The target was a HAD family hydrolase.

Target sequence: MQPADYDVWLFDLDGTLVDTEWSYTREVFDRVGDRVGHEFSDYQAEVLWHGLGGSRDAQLREWGFEPSAFWDAFHDVEDPTARAEATYLHEDAAQVADLDRPTGVVTHCAEFLTEPVMDSLDIGDWFDVVVCCDDDTGWKPDPRPIELALDGLDAGPNHDGVYVGDAESDVGAARNAGLDGVHVERHDPHKRGHCVLGDHRVESFDDLFLAPRCAD

Starting nanobody (VHH), numbered sequentially along its chain: QVQLQESGGGLVQPGGSLRLSCAASGFTVNDYYMYWVRQAPGEGREWVSVIRPGSGNAYYADSVKGRFTIARDNVKNTLYLLMDSLKSDDTAVYYCAARKDRIITPSSVHHWGQGTQVTVSS

Predicted structure:
């Protein structure tokens, strides 16, 4: 795959470009647990943090939680400075800085966390648009967050675009928005769902920017 | 009040050159994502070139790379598109556009000029 294969490049943030130290994640779930009266196991925390069971809201309901109450507690306990200090760039993601075409981020991470993370890592200048999903923009695999990013780039429906993410909802959102989907294999296959209908699958960004296309 | 005013369009022969100008008022061009978009008759909008705030990194659509140059003049608060080696395929209405913030929402505002016609014809 080559940068010139697409007019527009969109990326997920967490799990794709960046990741977060486990100690921070564990602390968040301990504090959320205190608020909601539940002790989250490491398995539960990992599944919810990375979206490994598919829909996080569906998983929360299956475990007996009201998703809105959980997310209110979750965002209340997160500290933007601590989140930014605990977040690191995947080494292979540094290549995104060299794209010389419209580039953006579409993330489920809230704006108050996304801005400090991008500032701390000094990666904000890589991107022309950033969409932080919420109830107004919509949630992946809903195409609306990607459509908003395309509108922000003034890249109408006639542009060839790609969305790169680490989860099935990412490639689903890409397809629903009329873009190609790239699945970046960041998680142990035994820990994630395998219903991923990507146009491409890669193990790292090294494979993403090589001359030959990678087959799924 | 934010305003963008394009000028410099016109009729030119293939191989010719034009310089488009976009005079900005109500904001500082260096603080904004500034870009050119074009729309040929009966087609959707096509992204042409962007210059990012601050550092001024600029990039171009493959169809114009090597022929077009985006630049800004912070003294005159004006964005330029220098077009060389014009082809008939470059015939379009050219719009100047500006956006302040990287993070966008459904309520985010983009600023657009009225457009200037470029026609490449013998």
């Amino acid at each position: 795959m080559q940068p010139a294969d697409y007019d527009v490049w969109l990326f997920d943030l967490d799990g794709t470009l960046v990741d977060t130290e486990w100690s921070y994640t564990r602390e968040v779930f301990d504090r959320v647990g205190d608020r909601v009266g539940h002790e989250f196991s490491d398995y539960q925390a990992e599944v919810l943090w990375h979206g490994l069971g598919g829909s996080r809201d569906a998983q929360l309901r299956e475990w007996g939680f009201e998703p809105s109450a959980f997310w209110d507690a979750f965002h209340d306990v997160e500290d933007p400075t601590a989140r930014a200090e605990a977040t690191y760039l995947h080494e292979d993601a540094a290549q995104v800085a060299d794209l010389d075409r419209p580039t953006g981020v579409v993330t489920h991470c809230a704006e108050f966390l996304t801005e400090p993370v991008m500032d701390s890592l000094d990666i904000g200048d890589w991107f022309d648009v950033v969409v932080c999903c919420d109830d107004d923009t919509g949630w992946k695999p809903d195409p609306r967050p990607i459509e908003l990013a395309l509108d922000g780039l003034d890249a109408g429906p006639n542009h060839d675009g790609v969305y790169v993410g680490d989860a099935e909802s990412d490639v689903g959102a890409a397809r629903n928005a009329g873009l190609d989907g790239v699945h970046v294999e960041r998680h142990d296959p035994h820990k994630r769902g395998h219903c991923v209908l990507g146009d491409h699958r890669v193990e790292s960004f090294d494979d993403l920017f090589l001359a030959p296309r990678c087959a799924d | 009040q934010v305003q963008l005013q394009e000028s410099g369009g016109g009729l030119v022969q293939p191989g010719g050159s034009l310089r488009l100008s976009c005079a900005a008022s109500g904001f500082t061009v260096n603080d904004y994502y500034m870009y050119w978009v074009r729309q040929a008759p009966g087609e959707g909008r096509e992204w042409v070139s962007v210059i990012r705030p601050g550092s001024g990194n600029a990039y171009y659509a493959d169809s114009v790379k090597g022929r077009f140059t985006i630049a800004r003049d912070n003294v005159k608060n004006t964005l330029y598109l220098l077009m060389d080696s014009l082809k008939s395929d470059d015939t379009a209405v050219y719009y100047c556009a500006a956006r302040k913030d990287r993070i966008i929402t459904p309520s985010s505002v983009h600023h657009w000029g009225q457009g200037t016609q470029v026609t490449v014809s013998s």

All structures and outcomes here were predicted by computation, and none was measured.

## Candidate 1: Ile103His and Ile104Asn

Ile103His and Ile104Asn, both in the binder's CDR3, greatly reduced predicted binding. Ile103 had rested against target Glu111, Glu115 and Val130. Ile104 had covered target Val129, Val131 and Leu148 while its backbone hydrogen-bonded to that of Val130. The candidate could not be placed reliably on the target. Polar side chains probably suited this largely hydrophobic patch poorly, though neither edit could be blamed alone. The starting design remained the parent sequence.

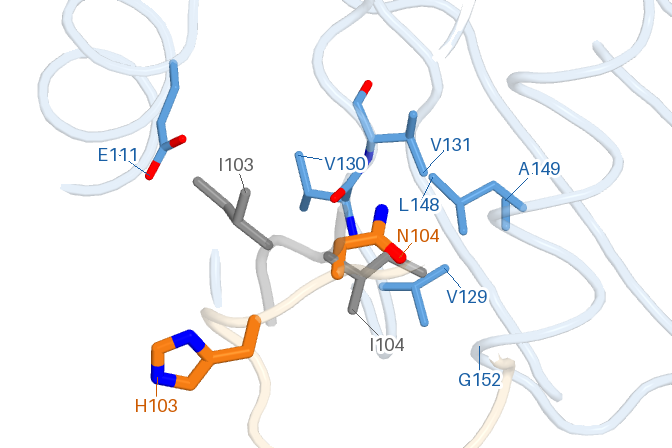
Ile103His and Ile104Asn laid onto the parent's pose near target Glu111, Val129, Val130, Val131 and Leu148, with old side chains gray, new ones orange and target residues blue. Dashes in these pictures mark polar contacts in a single prediction; only those that persist from model to model count as bonds in the text.

## Candidate 2: Arg102Leu

Arg102Leu in CDR3 improved predicted binding. Arginine had touched target Gly124, Val129 and Val130 and hydrogen-bonded to the Gly124 backbone. Leucine gave up that bond but kept the packing and the backbone pairing with Val130, and also reached target Phe127 and Asp128. A nonpolar side chain seemed to fit more closely where this target loop runs into a strand. The edit entered the parent sequence.

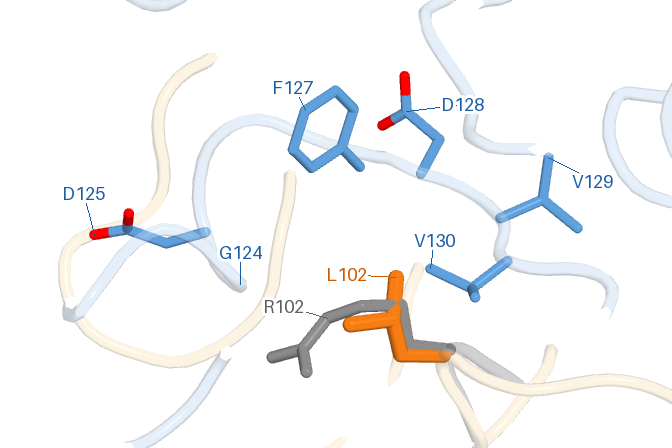
Arg102Leu beside target Gly124, Phe127, Asp128, Val129 and Val130.

## Candidate 3: Arg99Lys

With Arg99Lys in CDR3, the modelled interaction got much weaker. Arginine had hydrogen-bonded to the backbones of target Asp128 and Gly152, whereas the lysine candidate had no dependable binding position. Since the charge was preserved, the likely loss was arginine's broad guanidinium group, which can bridge separate loops more readily than lysine's amine. The edit was dropped.

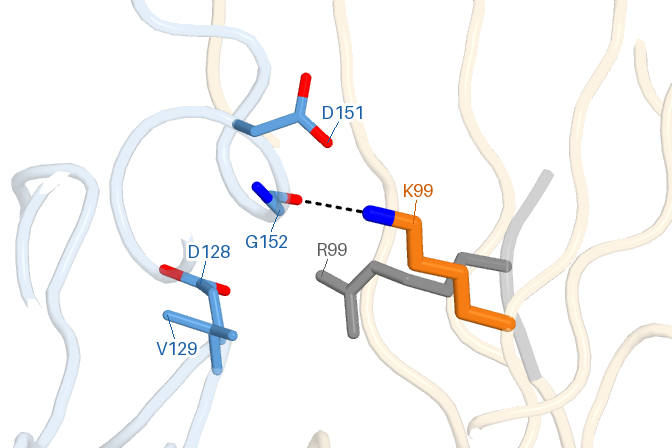
Arg99Lys with target Asp128, Val129, Asp151 and Gly152.

## Candidate 4: Arg99Phe and Leu102Ile

The CDR3 edits Arg99Phe and Leu102Ile sharply reduced predicted binding and left the complex's geometry uncertain. A phenyl ring cannot donate arginine's hydrogen bonds to target Asp128 and Gly152. Isoleucine, branched nearer the backbone, may also have disturbed the fit along target Phe127 to Val130. The effects were inseparable, and neither edit was kept.

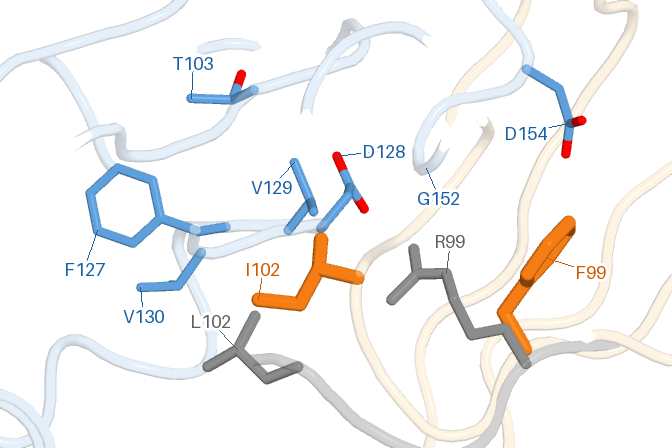
Arg99Phe and Leu102Ile overlaid on the parent's pose near target Phe127, Asp128, Val130 and Gly152.

## Candidate 5: Tyr59Val

Tyr59Val in CDR2 left predicted binding essentially unchanged. In the parent sequence, tyrosine lay against target Asp100 and Arg101, while the shorter valine reached only Arg101. The aromatic ring apparently contributed little at this target loop. Tyr59 stayed.

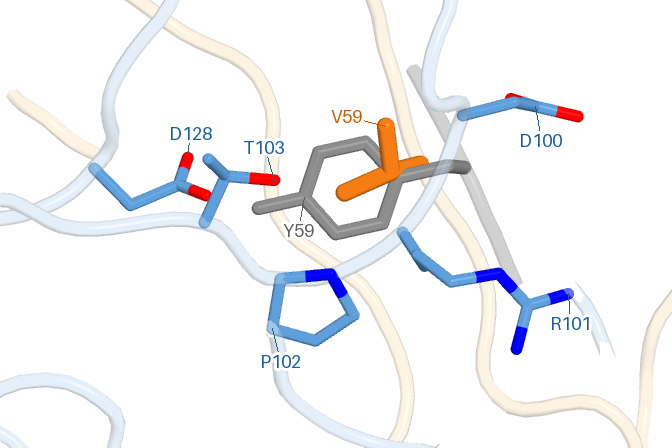
Tyr59Val beside target Asp100, Arg101 and Pro102.

## Candidate 6: Ile103Lys and His110Arg

Together, Ile103Lys and His110Arg in CDR3 made the modelled interaction far weaker. Lys103 formed a salt bridge with target Glu111 but lost isoleucine's contacts with Glu115 and Val130, and binder Ile104 came off target Val131. Arg110 replaced histidine's contact with target Gly152 and hydrogen bond to Asp154 with salt bridges to Asp151 and Asp154. The new charge pairs may not have repaid the lost packing along the strand, but neither edit was isolated. Both were discarded.

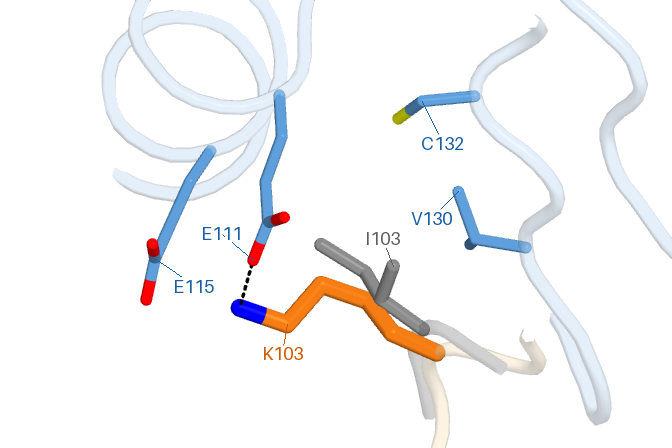
Ile103Lys with target Glu111, Glu115, Val130 and Cys132.

## Candidate 7: Tyr33Phe and Ile103Pro

After Tyr33Phe in CDR1 and Ile103Pro in CDR3, predicted binding was greatly reduced. Tyr33 had leaned on target Asp128, and Ile103 on target Glu111, Glu115 and Val130. No trustworthy arrangement emerged for the candidate. Proline restricts the backbone and could have distorted its neighbours' pairing with the target strand, although this candidate could not separate the edits. The parent sequence stood.

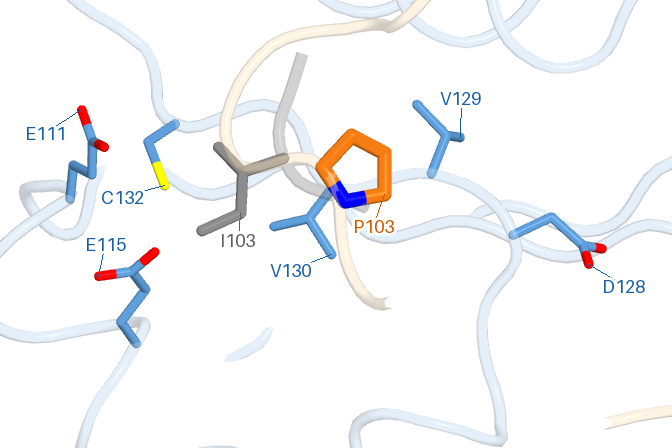
Ile103Pro near target Glu111, Glu115, Val129 and Val130.

## Candidate 8: Arg52Tyr

Arg52Tyr in CDR2 weakened the modelled interaction severely, leaving the binder without a reliable placement. Arginine had formed a salt bridge with target Asp128, touched Phe127 and hydrogen-bonded to the backbones of Asp125 and Trp126. A neutral, rigid tyrosine presumably could not satisfy this acidic loop in the same way. Arg52 was retained.

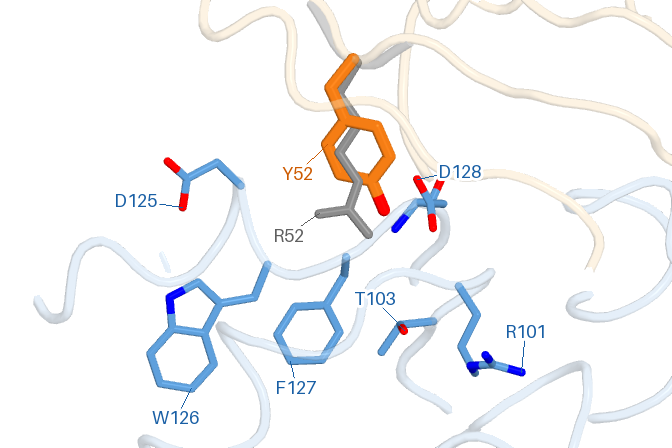
Arg52Tyr superposed on the parent's pose beside target Asp125, Trp126, Phe127 and Asp128.

## Candidate 9: Tyr33Phe and Tyr35Arg

With Tyr33Phe and Tyr35Arg in CDR1, the modelled interaction got stronger. Phe33 sat against target Asp128 as tyrosine had. Arg35 stayed against target Asp154 and turned tyrosine's hydrogen bond into a salt bridge. Binder Val37 also reached Asp154, while binder His110 left target Gly152. The new charge pair was the more plausible cause, though not isolated here. Both edits joined the parent sequence.

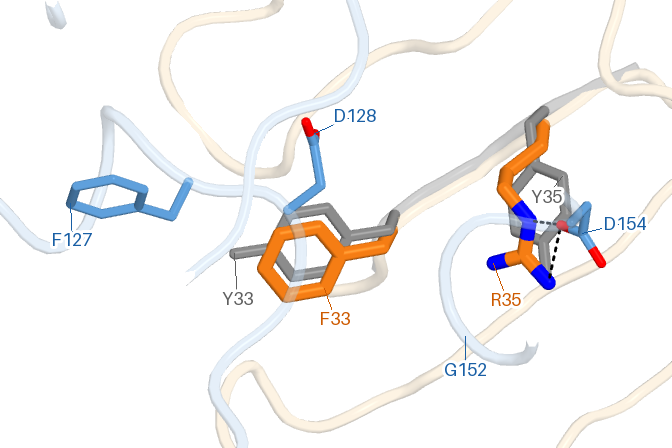
Tyr33Phe and Tyr35Arg with target Phe127, Asp128, Gly152 and Asp154.

## Candidate 10: Arg52Lys

Arg52Lys in CDR2 reduced predicted binding. Lysine kept the hydrogen bonds to the target Asp125 and Trp126 backbones but lost the Asp128 salt bridge and the Phe127 contact. Binder Ile103 picked up target Glu115, evidently without compensating. Arginine's wider head group seemed necessary to engage backbone and carboxylate at once, and the edit was set aside.

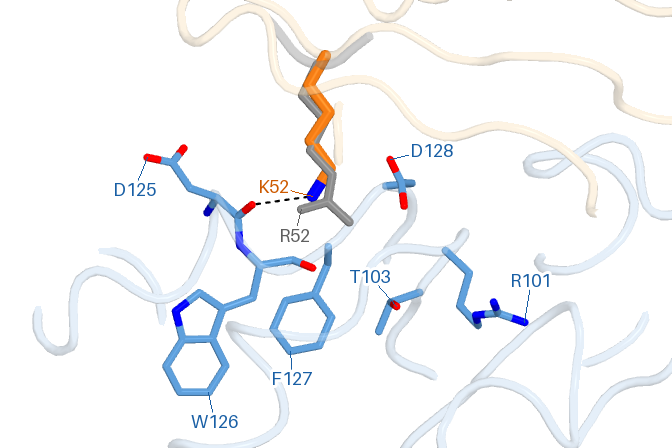
Arg52Lys near target Asp125, Trp126, Phe127 and Asp128.

## Candidate 11: Tyr59Met

The CDR2 edit Tyr59Met improved predicted binding. Methionine preserved tyrosine's contacts with target Asp100 and Arg101 and added Pro102. In the binder framework, Glu46 gained a hydrogen bond to target Asn158. A long, flexible side chain probably followed this loop better than a rigid ring or a short valine. Met59 was carried into the parent sequence.

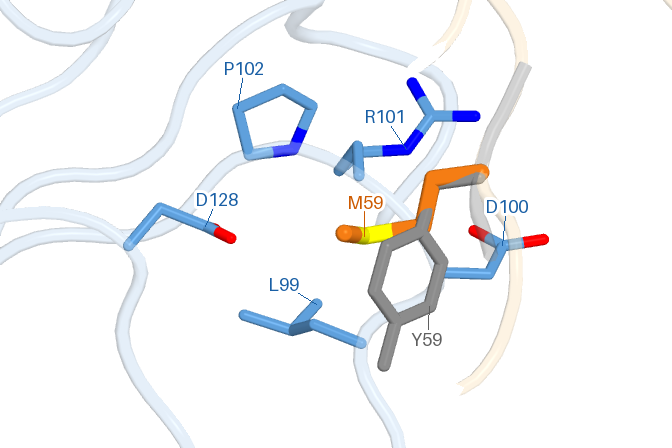
Tyr59Met with target Leu99, Asp100, Arg101 and Pro102.

## Candidate 12: Arg35Tyr

Arg35Tyr restored the original residue at this CDR1 position, and the modelled interaction got much weaker. The salt bridge with target Asp154 vanished, and tyrosine only grazed the surface. Binder Glu46 lost target Asn158 and His159, and binder Trp47 lost its backbone bond to Asp154. Because Phe33 remained, this reversal pointed to Arg35 as the useful edit in candidate 9, perhaps because it also held the framework against this target loop. Arg35 stayed.

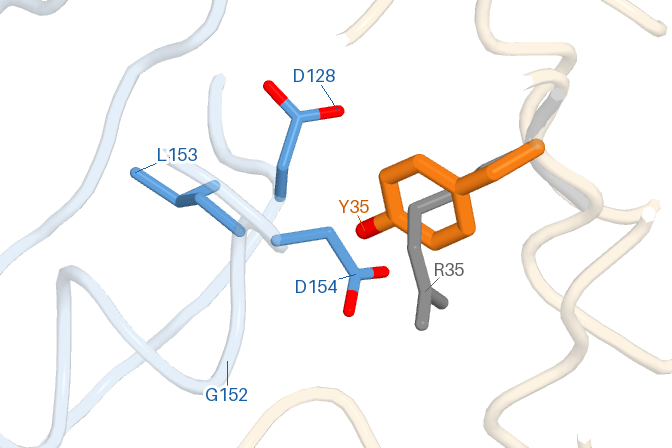
Arg35Tyr beside target Asp128, Gly152, Leu153 and Asp154.

## Candidate 13: Phe33His

Phe33His in CDR1 made little difference to predicted binding. Histidine lay against target Asp128 just as phenylalanine had, suggesting that either a polar or a nonpolar ring could serve. The parent sequence kept Phe33.

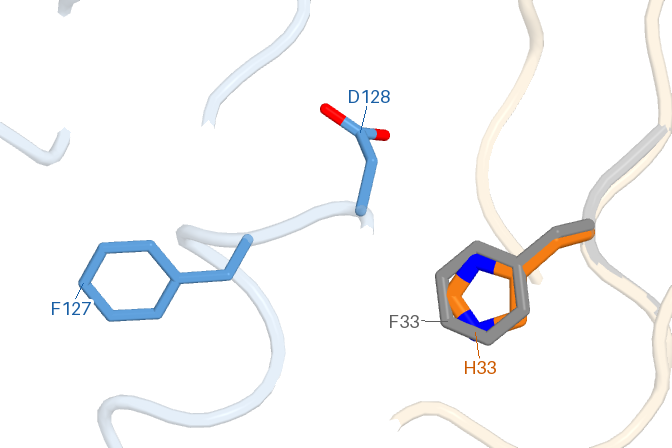
Phe33His next to target Phe127 and Asp128.

## Candidate 14: Leu102Thr

Leu102Thr in CDR3 reduced predicted binding by a wide margin. Threonine held on to target Val129 and Val130, including the backbone pairing, but lost Gly124, Phe127 and Asp128. Binder Arg52 also lost its bond to target Asp125, and binder Arg35 its close packing against Asp154. Threonine was probably too short to fill leucine's place, and it was not kept.

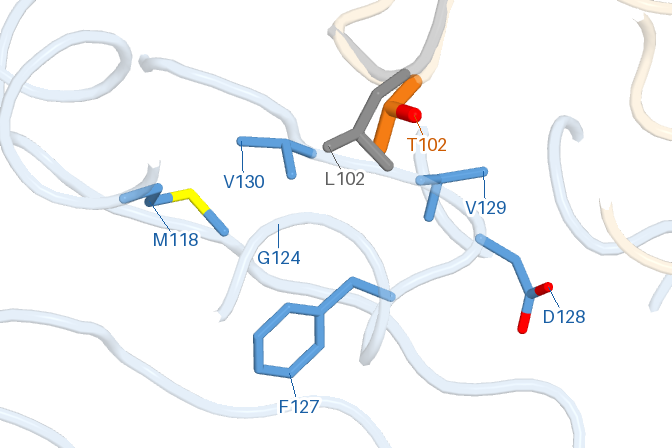
Leu102Thr among target Gly124, Phe127, Asp128, Val129 and Val130.

## Candidate 15: Leu102Asn and Pro106Arg

Leu102Asn and Pro106Arg, both in CDR3, gave a weaker modelled interaction. Asparagine packed less widely than leucine but hydrogen-bonded to the backbones of target Gly124 and Phe127. Proline had fitted against target Thr137 and Leu148, whereas arginine merely brushed Asp136 and Leu148. Asparagine's bonds might explain why the loss was milder than with threonine, but each edit's share was unknown. Neither was carried forward.

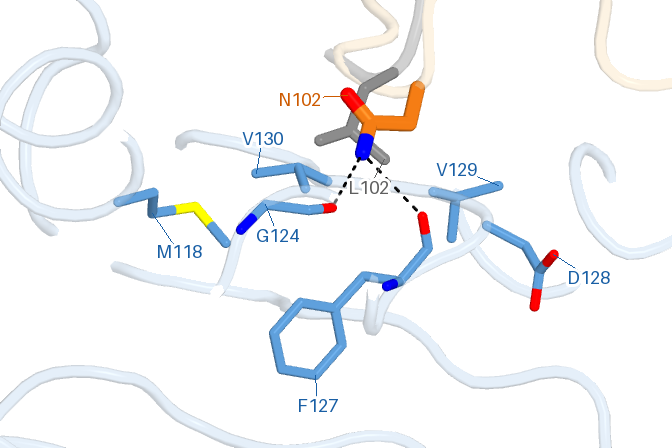
Leu102Asn with target Gly124, Phe127, Asp128, Val129 and Val130.

## Candidate 16: Arg52Lys

When Arg52Lys was repeated in the parent sequence carrying Met59, predicted binding was again reduced. Lysine bonded only to the target Asp125 backbone, losing the Trp126 hydrogen bond and the Asp128 salt bridge. Framework hydrogen bonds from binder Glu46 to target Asn158 and from binder Trp47 to target His159 also went. Positive charge alone again appeared insufficient, and Arg52 remained.

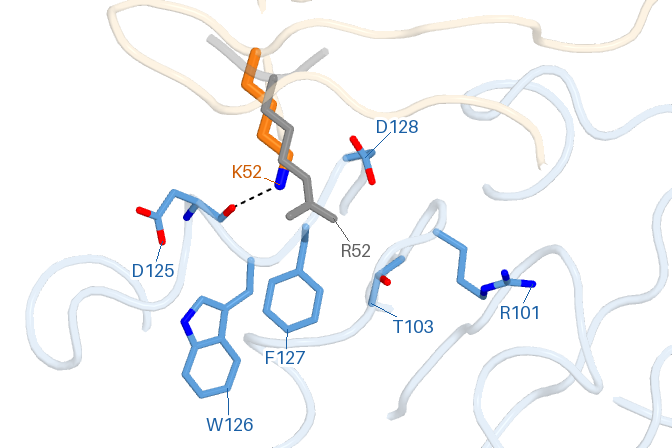
Arg52Lys alongside target Asp125, Trp126, Phe127 and Asp128.

## Candidate 17: Ile103Leu

With Ile103Leu in CDR3, predicted binding was about the same. Isoleucine had touched target Glu111 and Val130, and leucine touched only Glu111. The exact shape of this aliphatic side chain, and its contact with Val130, seemed to matter little. Ile103 was kept.

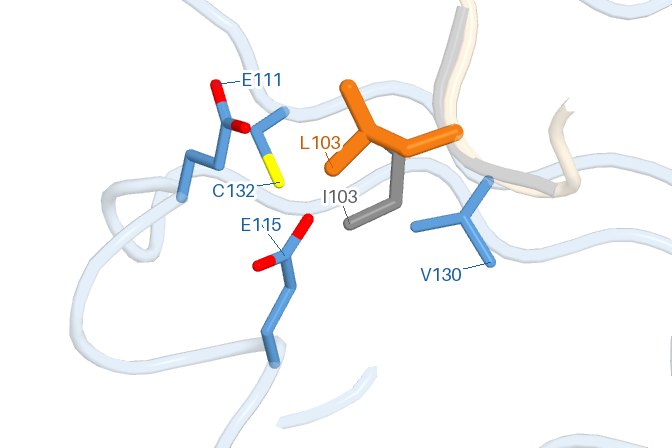
Ile103Leu near target Glu111, Glu115, Val130 and Cys132.

## Candidate 18: Arg99Asp

Arg99Asp in CDR3 made the modelled interaction far weaker. The hydrogen bonds to the target Asp128 and Gly152 backbones disappeared, and the new carboxylate sat near target Asp154. Binder Arg35, Glu46 and Trp47 each lost a contact with that same loop. Charge repulsion likely compounded the loss of arginine's bridge. The edit was rejected.

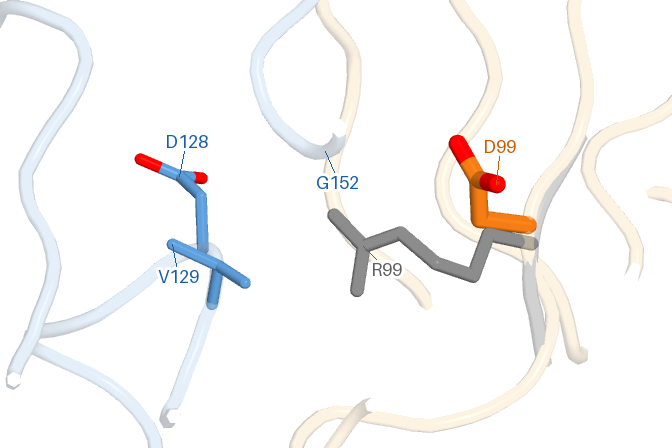
Arg99Asp beside target Asp128, Val129 and Gly152.

## Final design

Candidate 11 was the best overall, carrying Tyr33Phe, Tyr35Arg, Tyr59Met and Arg102Leu. Its predicted binding was greatly improved over the start, and its interface was modelled with confidence.

Final sequence: QVQLQESGGGLVQPGGSLRLSCAASGFTVNDYFMRWVRQAPGEGREWVSVIRPGSGNAMYADSVKGRFTIARDNVKNTLYLLMDSLKSDDTAVYYCAARKDLIITPSSVHHWGQGTQVTVSS

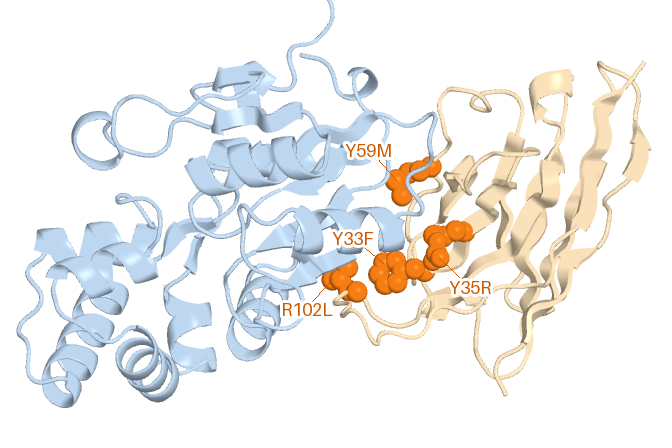
The whole final complex, with the target pale blue, the binder pale orange and side chains that differ from the start as orange spheres.

The predictions favored arginine at binder positions 35, 52 and 99, facing the target's acidic loops. Arg35 paired with target Asp154, Arg52 engaged Asp128 and the nearby backbone, and Arg99 bridged the Asp128 and Gly152 backbones. They also favored a hydrophobic CDR3 stretch, with Leu102 and Ile104 pairing with the backbone of target Val130 and covering the surrounding surface. Flexible methionine did best at position 59, against target Asp100 to Pro102. Position 33 accepted phenylalanine or histidine, and position 103 isoleucine or leucine.

The models disfavored replacing those arginines, even with lysine at 52 or 99, as well as placing an acid near target Asp154 or shortening Leu102 to threonine. Polar residues at 103, 104 or 106 and proline at 103 appeared only in paired edits with reduced predicted binding, so the case for avoiding each was less certain.